Interviewer: The target is a DUF2188 domain-containing protein from Caulobacter: MRNVFVVSPFDGGWCVKVASTGEVLFFDTGGQAERRARALASEARATFGEAEVWIHDAAGRLVGRWVDDRYEIVADPGEAVAA

The starting binder is an antibody Fv: VH: EVQLVESGGGLVQPGGSLRLSCAASGFTFSVGASNWVRQAPGKGLEWVGEIKDLSPIITTHYAESVKGRFTISRDDSKNSLYLQMNSLKTEDTAVYYCARNIYILDSSGRPLERFYPWGQGTTVTVSS VL: DIVMTQTPLSLSVTPGQPASISCKSSQSIPNLPGLGIFNWVLQKPGQSPQRLIYEASNRDSGVPDRFSGSGSGTDFTLKISRVEAEDVGVYYCMQKWNGLTFGQGTKLEIK

Predicted structure:
Amino acid sequence: MRNVFVVSPFDGGWCVKVASTGEVLFFDTGGQAERRARALASEARATFGEAEVWIHDAAGRLVGRWVDDRYEIVADPGEAVAA
Amino acid sequence: EVQLVESGGGLVQPGGSLRLSCAASGFTFSVGASNWVRQAPGKGLEWVGEIKDLSPIITTHYAESVKGRFTISRDDSKNSLYLQMNSLKTEDTAVYYCARNIYILDSSGRPLERFYPWGQGTTVTVSS
Amino acid sequence: DIVMTQTPLSLSVTPGQPASISCKSSQSIPNLPGLGIFNWVLQKPGQSPQRLIYEASNRDSGVPDRFSGSGSGTDFTLKISRVEAEDVGVYYCMQKWNGLTFGQGTKLEIK
Repeated sequence: MRNVFVVSPFDGGWCVKVASTGEVLFFDTGGQAERRARALASEARATFGEAEVWIHDAAGRLVGRWVDDRYEIVADPGEAVAA
Repeated sequence: EVQLVESGGGLVQPGGSLRLSCAASGFTFSVGASNWVRQAPGKGLEWVGEIKDLSPIITTHYAESVKGRFTISRDDSKNSLYLQMNSLKTEDTAVYYCARNIYILDSSGRPLERFYPWGQGTTVTVSS
Repeated sequence: DIVMTQTPLSLSVTPGQPASISCKSSQSIPNLPGLGIFNWVLQKPGQSPQRLIYEASNRDSGVPDRFSGSGSGTDFTLKISRVEAEDVGVYYCMQKWNGLTFGQGTKLEIK
């Protein structure tokens, strides 16, 4: 799927990677990155019919996905190290 | 300063192989898509393929004219991008460029600058 | 695949006069901040290509303000308000949404 927006940690902050273009957007927090990725995905879905947001945790593990407006938890993402 | 240098071009017979390299220097890191683009003599720019890092997934995509014959790879320890070209044809004769998304970070890890440089090109000639 | 069609394919312009290049895409290209999907590239004689405009309308670093990009959807335009001798070369539109495809190029020459 080419309309994927990947939210992941980056040394010094968070980013959104745009699968279709390879562009990277930088943010101070994961919440800011996720909000922007969801806004972009909403617009891409309106234009192209489909879009997803992939959410990684602070350890860089994929933990969930937004598919259309429904959040899907990745099954057994492994024990989080952040605790 | 940021520099991309392609290498590995040369003269090769049809059916042969070459591996092109694109070494990068003068930047903090490269993320997102990296591309190979070619230009046949007297012709326009033609996309060859891309490699995207969508962590944890790395994906590649290729132009139909090279699919199955060309392979793109990365070696992050050498800050390099590669194009393996097999079963070369005379129509593969071109100058090959790499183009990469490049970011320079400040001391706190934030992007200071973003650009999309092209290398100087390396020439591949496929001729019998 | 998204086909990018440029017009004209060749331009001959008196220095100081404006120039305009059109690019039409076979599919709609979203113009959302941060996507960077639609770009203009310039290849000067004997040089490698360089990005000129990104996200349809943003000038890359060091690009003079006489260059401006506009458009959305399927129709995009690059304008040069006053052509100078150093502007000669081949201008390509390109999209990065599905793969990376280029227009045929527009060769700009000085009359």

Where do they meet?

Designer: Mainly along target strands around Val18 to Phe26, and a helix spanning Arg36 to Phe48. H: and L: mark the binder's heavy and light chains, each numbered sequentially; unprefixed residues are the target's. All structures and binding effects here are computed estimates that experiments would have to confirm.

Interviewer: H:Arg110 has no steady target contact. Does H:Arg110Tyr leave binding intact?

Designer: Yes, predicted binding is essentially untouched. The tyrosine only grazes Phe27, probably too lightly to matter.

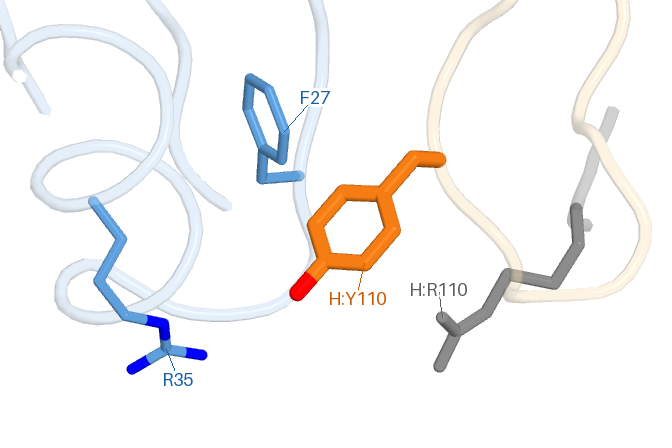
H:Arg110Tyr near Phe27 and Arg35, with the old binder laid onto the new pose, the old side chain gray, the new orange and target residues blue. In every panel, a dashed line is a polar contact in that particular model; some don't hold up in repeat predictions, and the text doesn't count them.

Interviewer: L:Gly34 brushes Leu25 and Arg36. Will the L:Gly34Ala mutant bind worse?

Designer: No, about equally in the prediction. Alanine just brushes Leu25, so its methyl seems to add little.

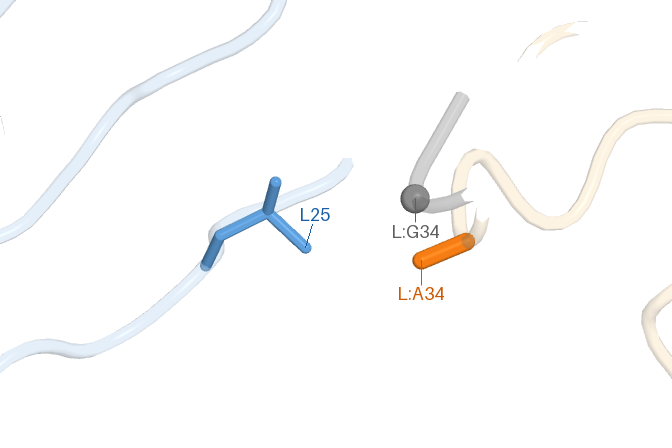
L:Gly34Ala beside Leu25.

Interviewer: L:Asn98 rests against Arg2. Could L:Asn98Glu tighten the hold?

Designer: No, the modelled hold stays similar. Despite the opposite charges, glutamate forms no lasting contact with Arg2.

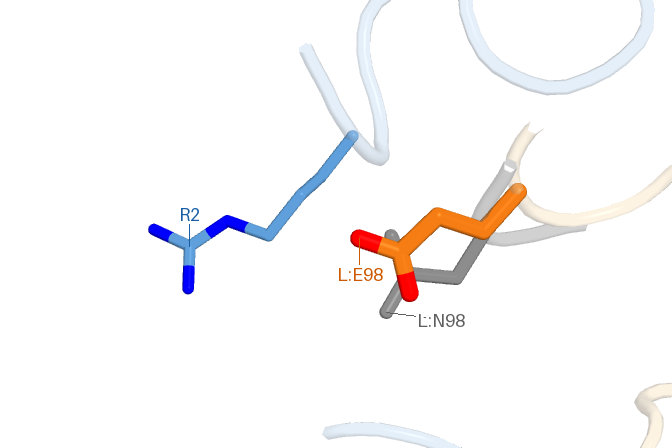
L:Asn98Glu with Arg2.

Interviewer: H:Ser55 skims Val6, Lys17 and His56. What is expected of H:Ser55Gly?

Designer: Comparable predicted binding. Glycine skims only Lys17, suggesting that the hydroxyl contributes little.

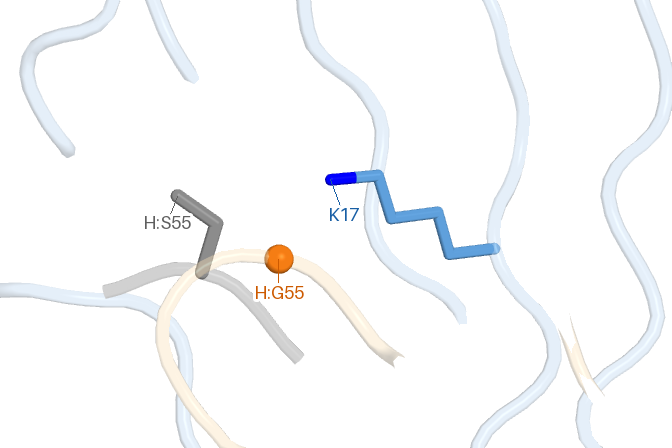
H:Ser55Gly near Lys17.

Interviewer: L:Pro33 makes a backbone hydrogen bond to Arg36. Does L:Pro33Leu preserve binding?

Designer: Yes, computed binding hardly moves. Leucine keeps the bond and lies against Ala39, Leu40 and Glu43, but that extra contact brings no evident benefit.

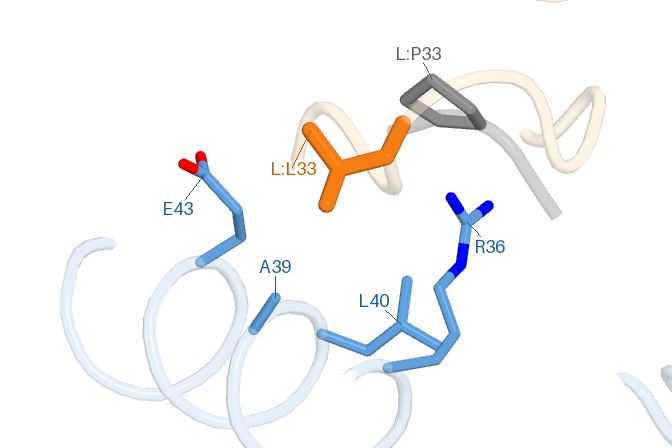
L:Pro33Leu with Arg36, Ala39, Leu40 and Glu43.

Interviewer: L:Leu35 nestles against Val18 and Leu40, its backbone hydrogen-bonded to Thr21. Will L:Leu35Lys bind worse?

Designer: Yes, it is predicted to. No reliable bound arrangement emerges, but putting a charge against hydrophobic side chains is probably costly. The start remains the best design so far.

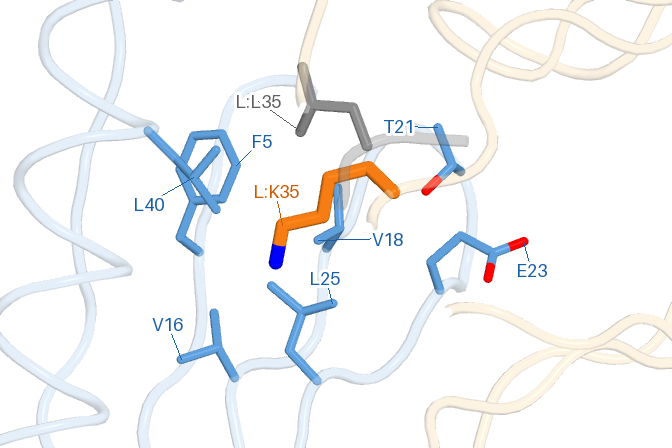
L:Leu35Lys laid onto the earlier design's pose, near Val18, Thr21, Leu25 and Leu40.

Interviewer: H:Asn101 lightly touches Thr21, Gly22 and Glu23. Could H:Asn101Ser give a tighter hold?

Designer: Yes, the predicted hold is tighter, and the change carries forward. Serine has no steady contact itself, but H:Tyr116 now meets Glu23 and L:Trp97 meets Thr21. The benefit may be indirect.

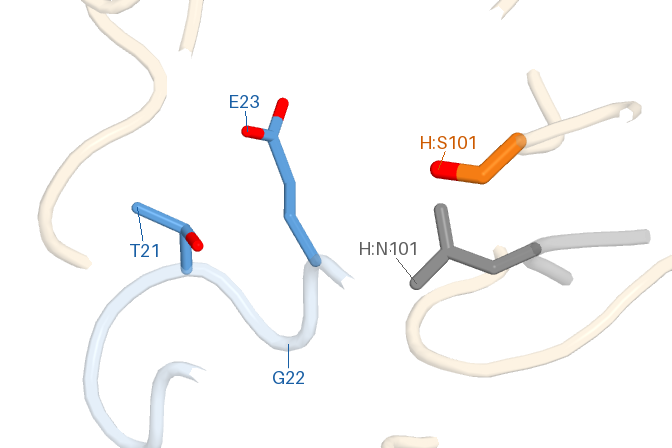
H:Asn101Ser near Thr21, Gly22 and Glu23.

Interviewer: In this design, L:Asn98 only grazes Ser20. How should L:Asn98Tyr compare?

Designer: Binding is expected to improve, making this the best design so far. Tyrosine lies against Arg2 and Phe48, plausibly because an aromatic ring suits both arginine's flat charged group and another ring. L:Trp97 gains a backbone hydrogen bond to Arg2, and L:Leu32 trades Leu40 for Phe5 and Ala44.

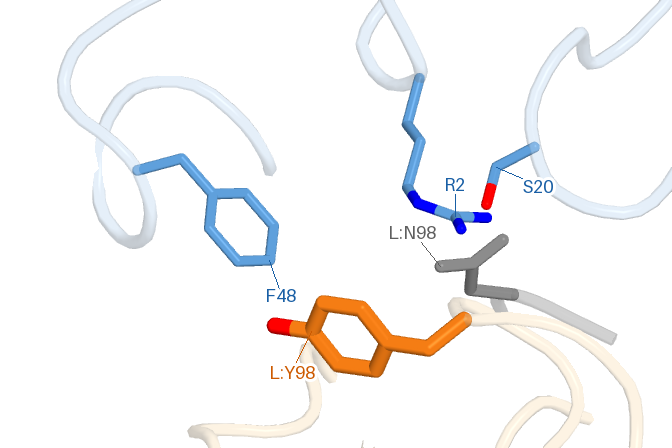
L:Asn98Tyr with Arg2, Ser20 and Phe48.

Interviewer: L:Pro33 still bonds to Arg36. Does L:Pro33Glu leave binding intact?

Designer: Yes, essentially unchanged as modelled, so proline stays. The bond persists, though L:Trp97 loses contact with Asn3. Proline, leucine and glutamate all bond through the backbone, which may explain the tolerance.

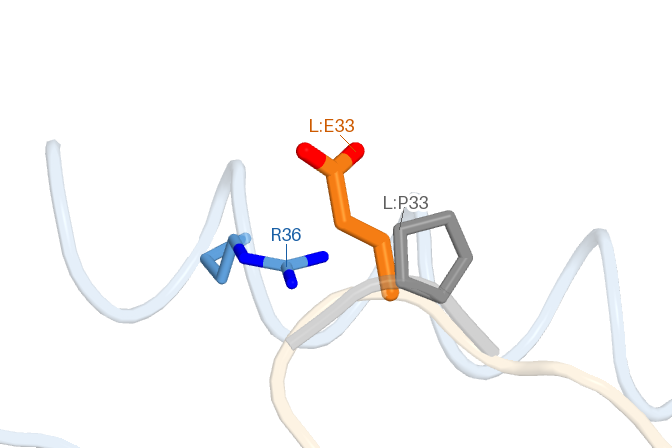
L:Pro33Glu beside Arg36.

Interviewer: H:Phe29 sits against Phe10 and Phe26. Is the H:Phe29Tyr mutant going to bind worse?

Designer: No, about equally by prediction, and phenylalanine stays. Tyrosine keeps both contacts, so either ring seems adequate, although H:Ala33 no longer rests on Gly22.

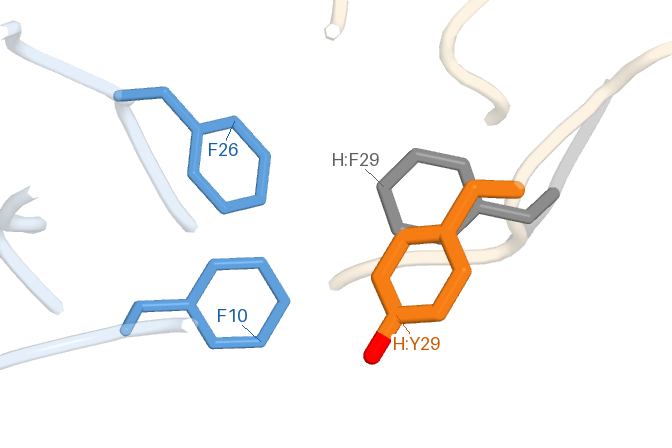
H:Phe29Tyr with Phe10 and Phe26.

Interviewer: L:Tyr98 contacts Arg2 and Phe48. Could L:Tyr98Gly strengthen the hold?

Designer: No, the computed hold is far looser. Glycine merely brushes Arg2 and Ser20, L:Trp97 loses its bond to Arg2, and L:Leu32 leaves Phe5. New contacts elsewhere, including a hydrogen bond from H:Ser101 to Glu23, apparently cannot replace the ring. Glycine may also make the loop too flexible.

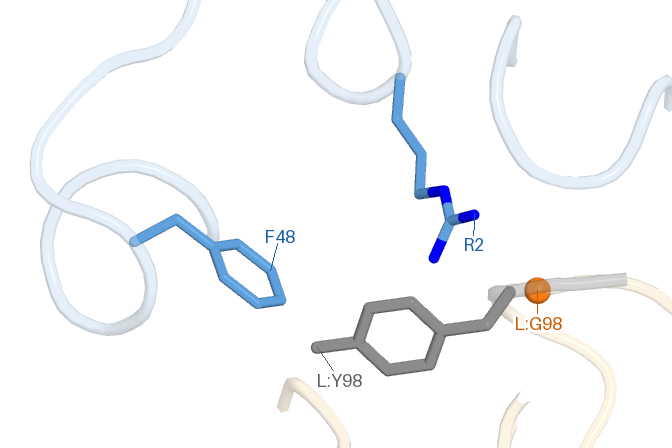
L:Tyr98Gly with Arg2 and Phe48.

Interviewer: L:Trp97 touches Arg2, Asn3, Ser20 and Phe48, with backbone hydrogen bonds to Arg2 and Ser20. What is the outlook for L:Trp97Leu?

Designer: Predicted binding is greatly impaired relative to the best design so far. Leucine retains only Phe48 and loses both bonds. It is hydrophobic, but probably too small to span this surface.

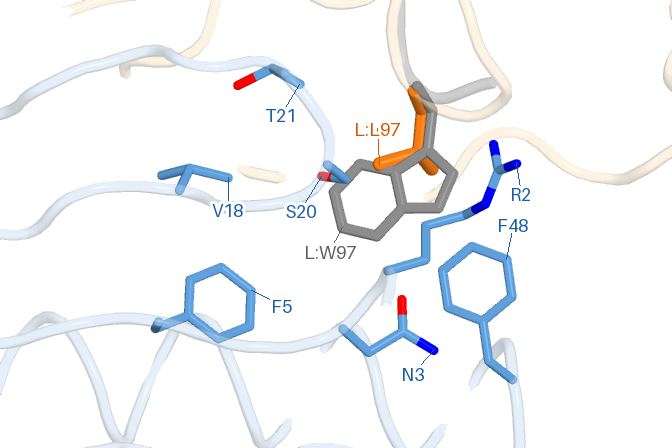
L:Trp97Leu among Arg2, Asn3, Phe5, Ser20 and Phe48.

Interviewer: L:Ile37 just reaches Thr21. Does L:Ile37Lys leave binding intact?

Designer: No, it severely impairs predicted binding, so isoleucine stays. The mutant cannot be placed confidently on the target. One faint contact doesn't explain this; perhaps isoleucine supports its loop, or the charge is poorly accommodated.

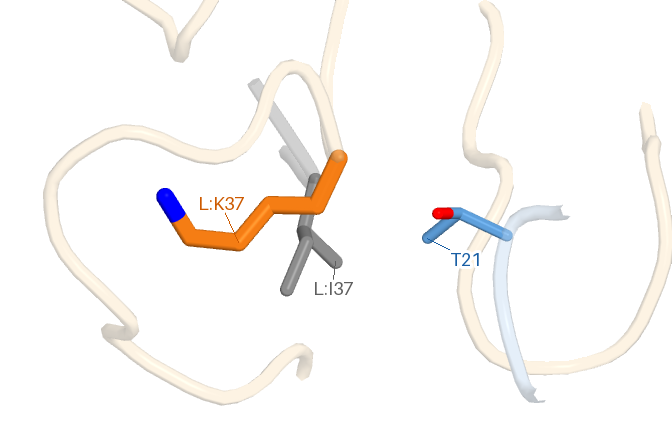
L:Ile37Lys near Thr21.

Interviewer: H:Ser101 has no steady target partner. Will H:Ser101Asp bind worse?

Designer: No, better in the prediction, and the change is kept. Aspartate sits near the similarly charged Glu23, so its own contacts don't explain the gain. Elsewhere, H:Ala33 loses its hydrogen bond and packing with Gly22, while L:Leu35 meets Glu23, the L:Gly36 backbone bonds to Glu23, and H:Thr59 reaches Ala83. That rearrangement may outweigh the repulsion.

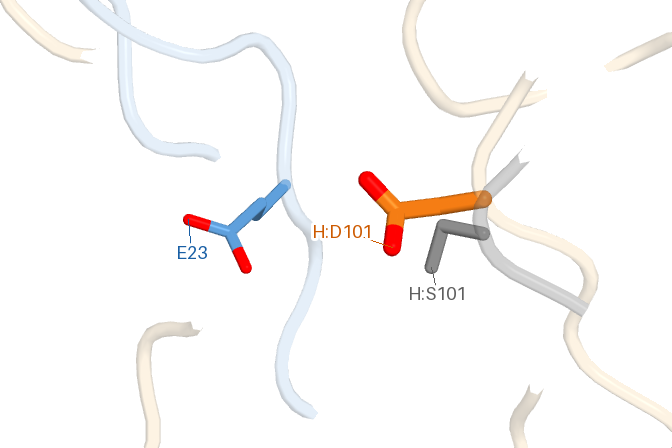
H:Ser101Asp beside Glu23.

Interviewer: L:Tyr98 still lies against Arg2 and Phe48. Could L:Tyr98Gln hold more tightly?

Designer: No, the modelled hold is looser. Glutamine only grazes Arg2, and L:Leu32 shifts from Phe5 to Leu40, among other rearrangements. A flexible polar side chain seems a poor substitute for the ring.

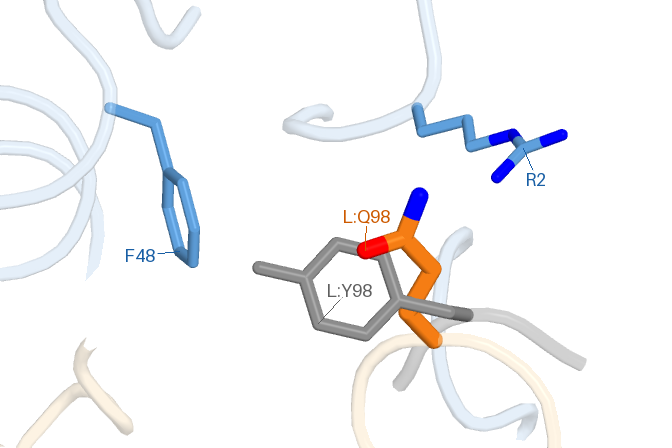
L:Tyr98Gln with Arg2 and Phe48.

Interviewer: L:Trp97 now touches Phe5 as well as Arg2, Asn3, Ser20 and Phe48. What do you expect from L:Trp97His?

Designer: Weaker predicted binding. Histidine keeps Arg2, Ser20 and Phe48, hydrogen-bonding to the first two, but misses Asn3 and Phe5, and L:Tyr98 loses Arg2. The smaller ring probably fills only part of tryptophan's role.

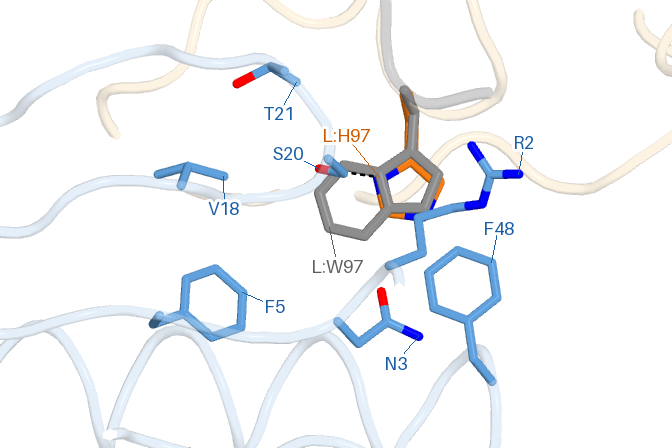
L:Trp97His among Arg2, Asn3, Phe5, Ser20 and Phe48.

Interviewer: Which design comes out best overall?

Designer: The one carrying L:Asn98Tyr and, by way of serine, H:Asn101Asp: VH: EVQLVESGGGLVQPGGSLRLSCAASGFTFSVGASNWVRQAPGKGLEWVGEIKDLSPIITTHYAESVKGRFTISRDDSKNSLYLQMNSLKTEDTAVYYCARDIYILDSSGRPLERFYPWGQGTTVTVSS VL: DIVMTQTPLSLSVTPGQPASISCKSSQSIPNLPGLGIFNWVLQKPGQSPQRLIYEASNRDSGVPDRFSGSGSGTDFTLKISRVEAEDVGVYYCMQKWYGLTFGQGTKLEIK

It is predicted to bind far better than the start, with moderate confidence in the modelled interface.

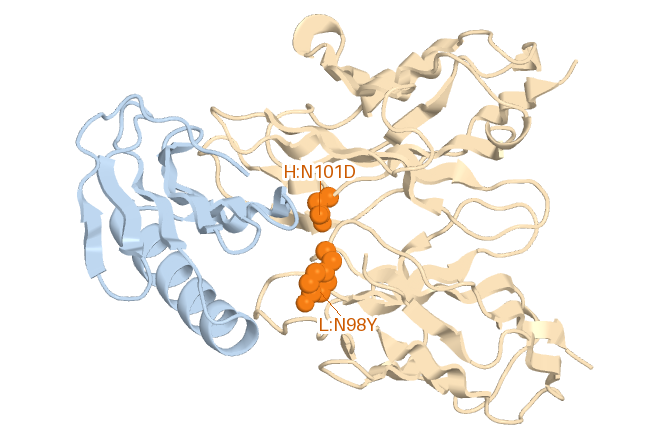
The whole final complex, target pale blue and binder pale orange, with side chains that differ from the start as orange spheres.

Interviewer: What does this target want from a binder?

Designer: The predictions favor large aromatics, L:Trp97 and L:Tyr98, against Arg2 and Phe48. They also favor hydrophobic L:Leu35 near Val18 and Leu25, with isoleucine retained at L:37. At H:101, aspartate ranks above serine and serine above asparagine, apparently for indirect reasons.

In the model, H:Arg114 and L:Lys96 form salt bridges with Glu23, and H:Tyr103 covers Val24 and Phe26, though no mutant tests those positions. H:29, H:55, H:110, L:33 and L:34 tolerate the changes tried without clear gain. The predictions argue against lysine at L:35 or L:37, and against replacing either aromatic at L:97 and L:98 with something smaller.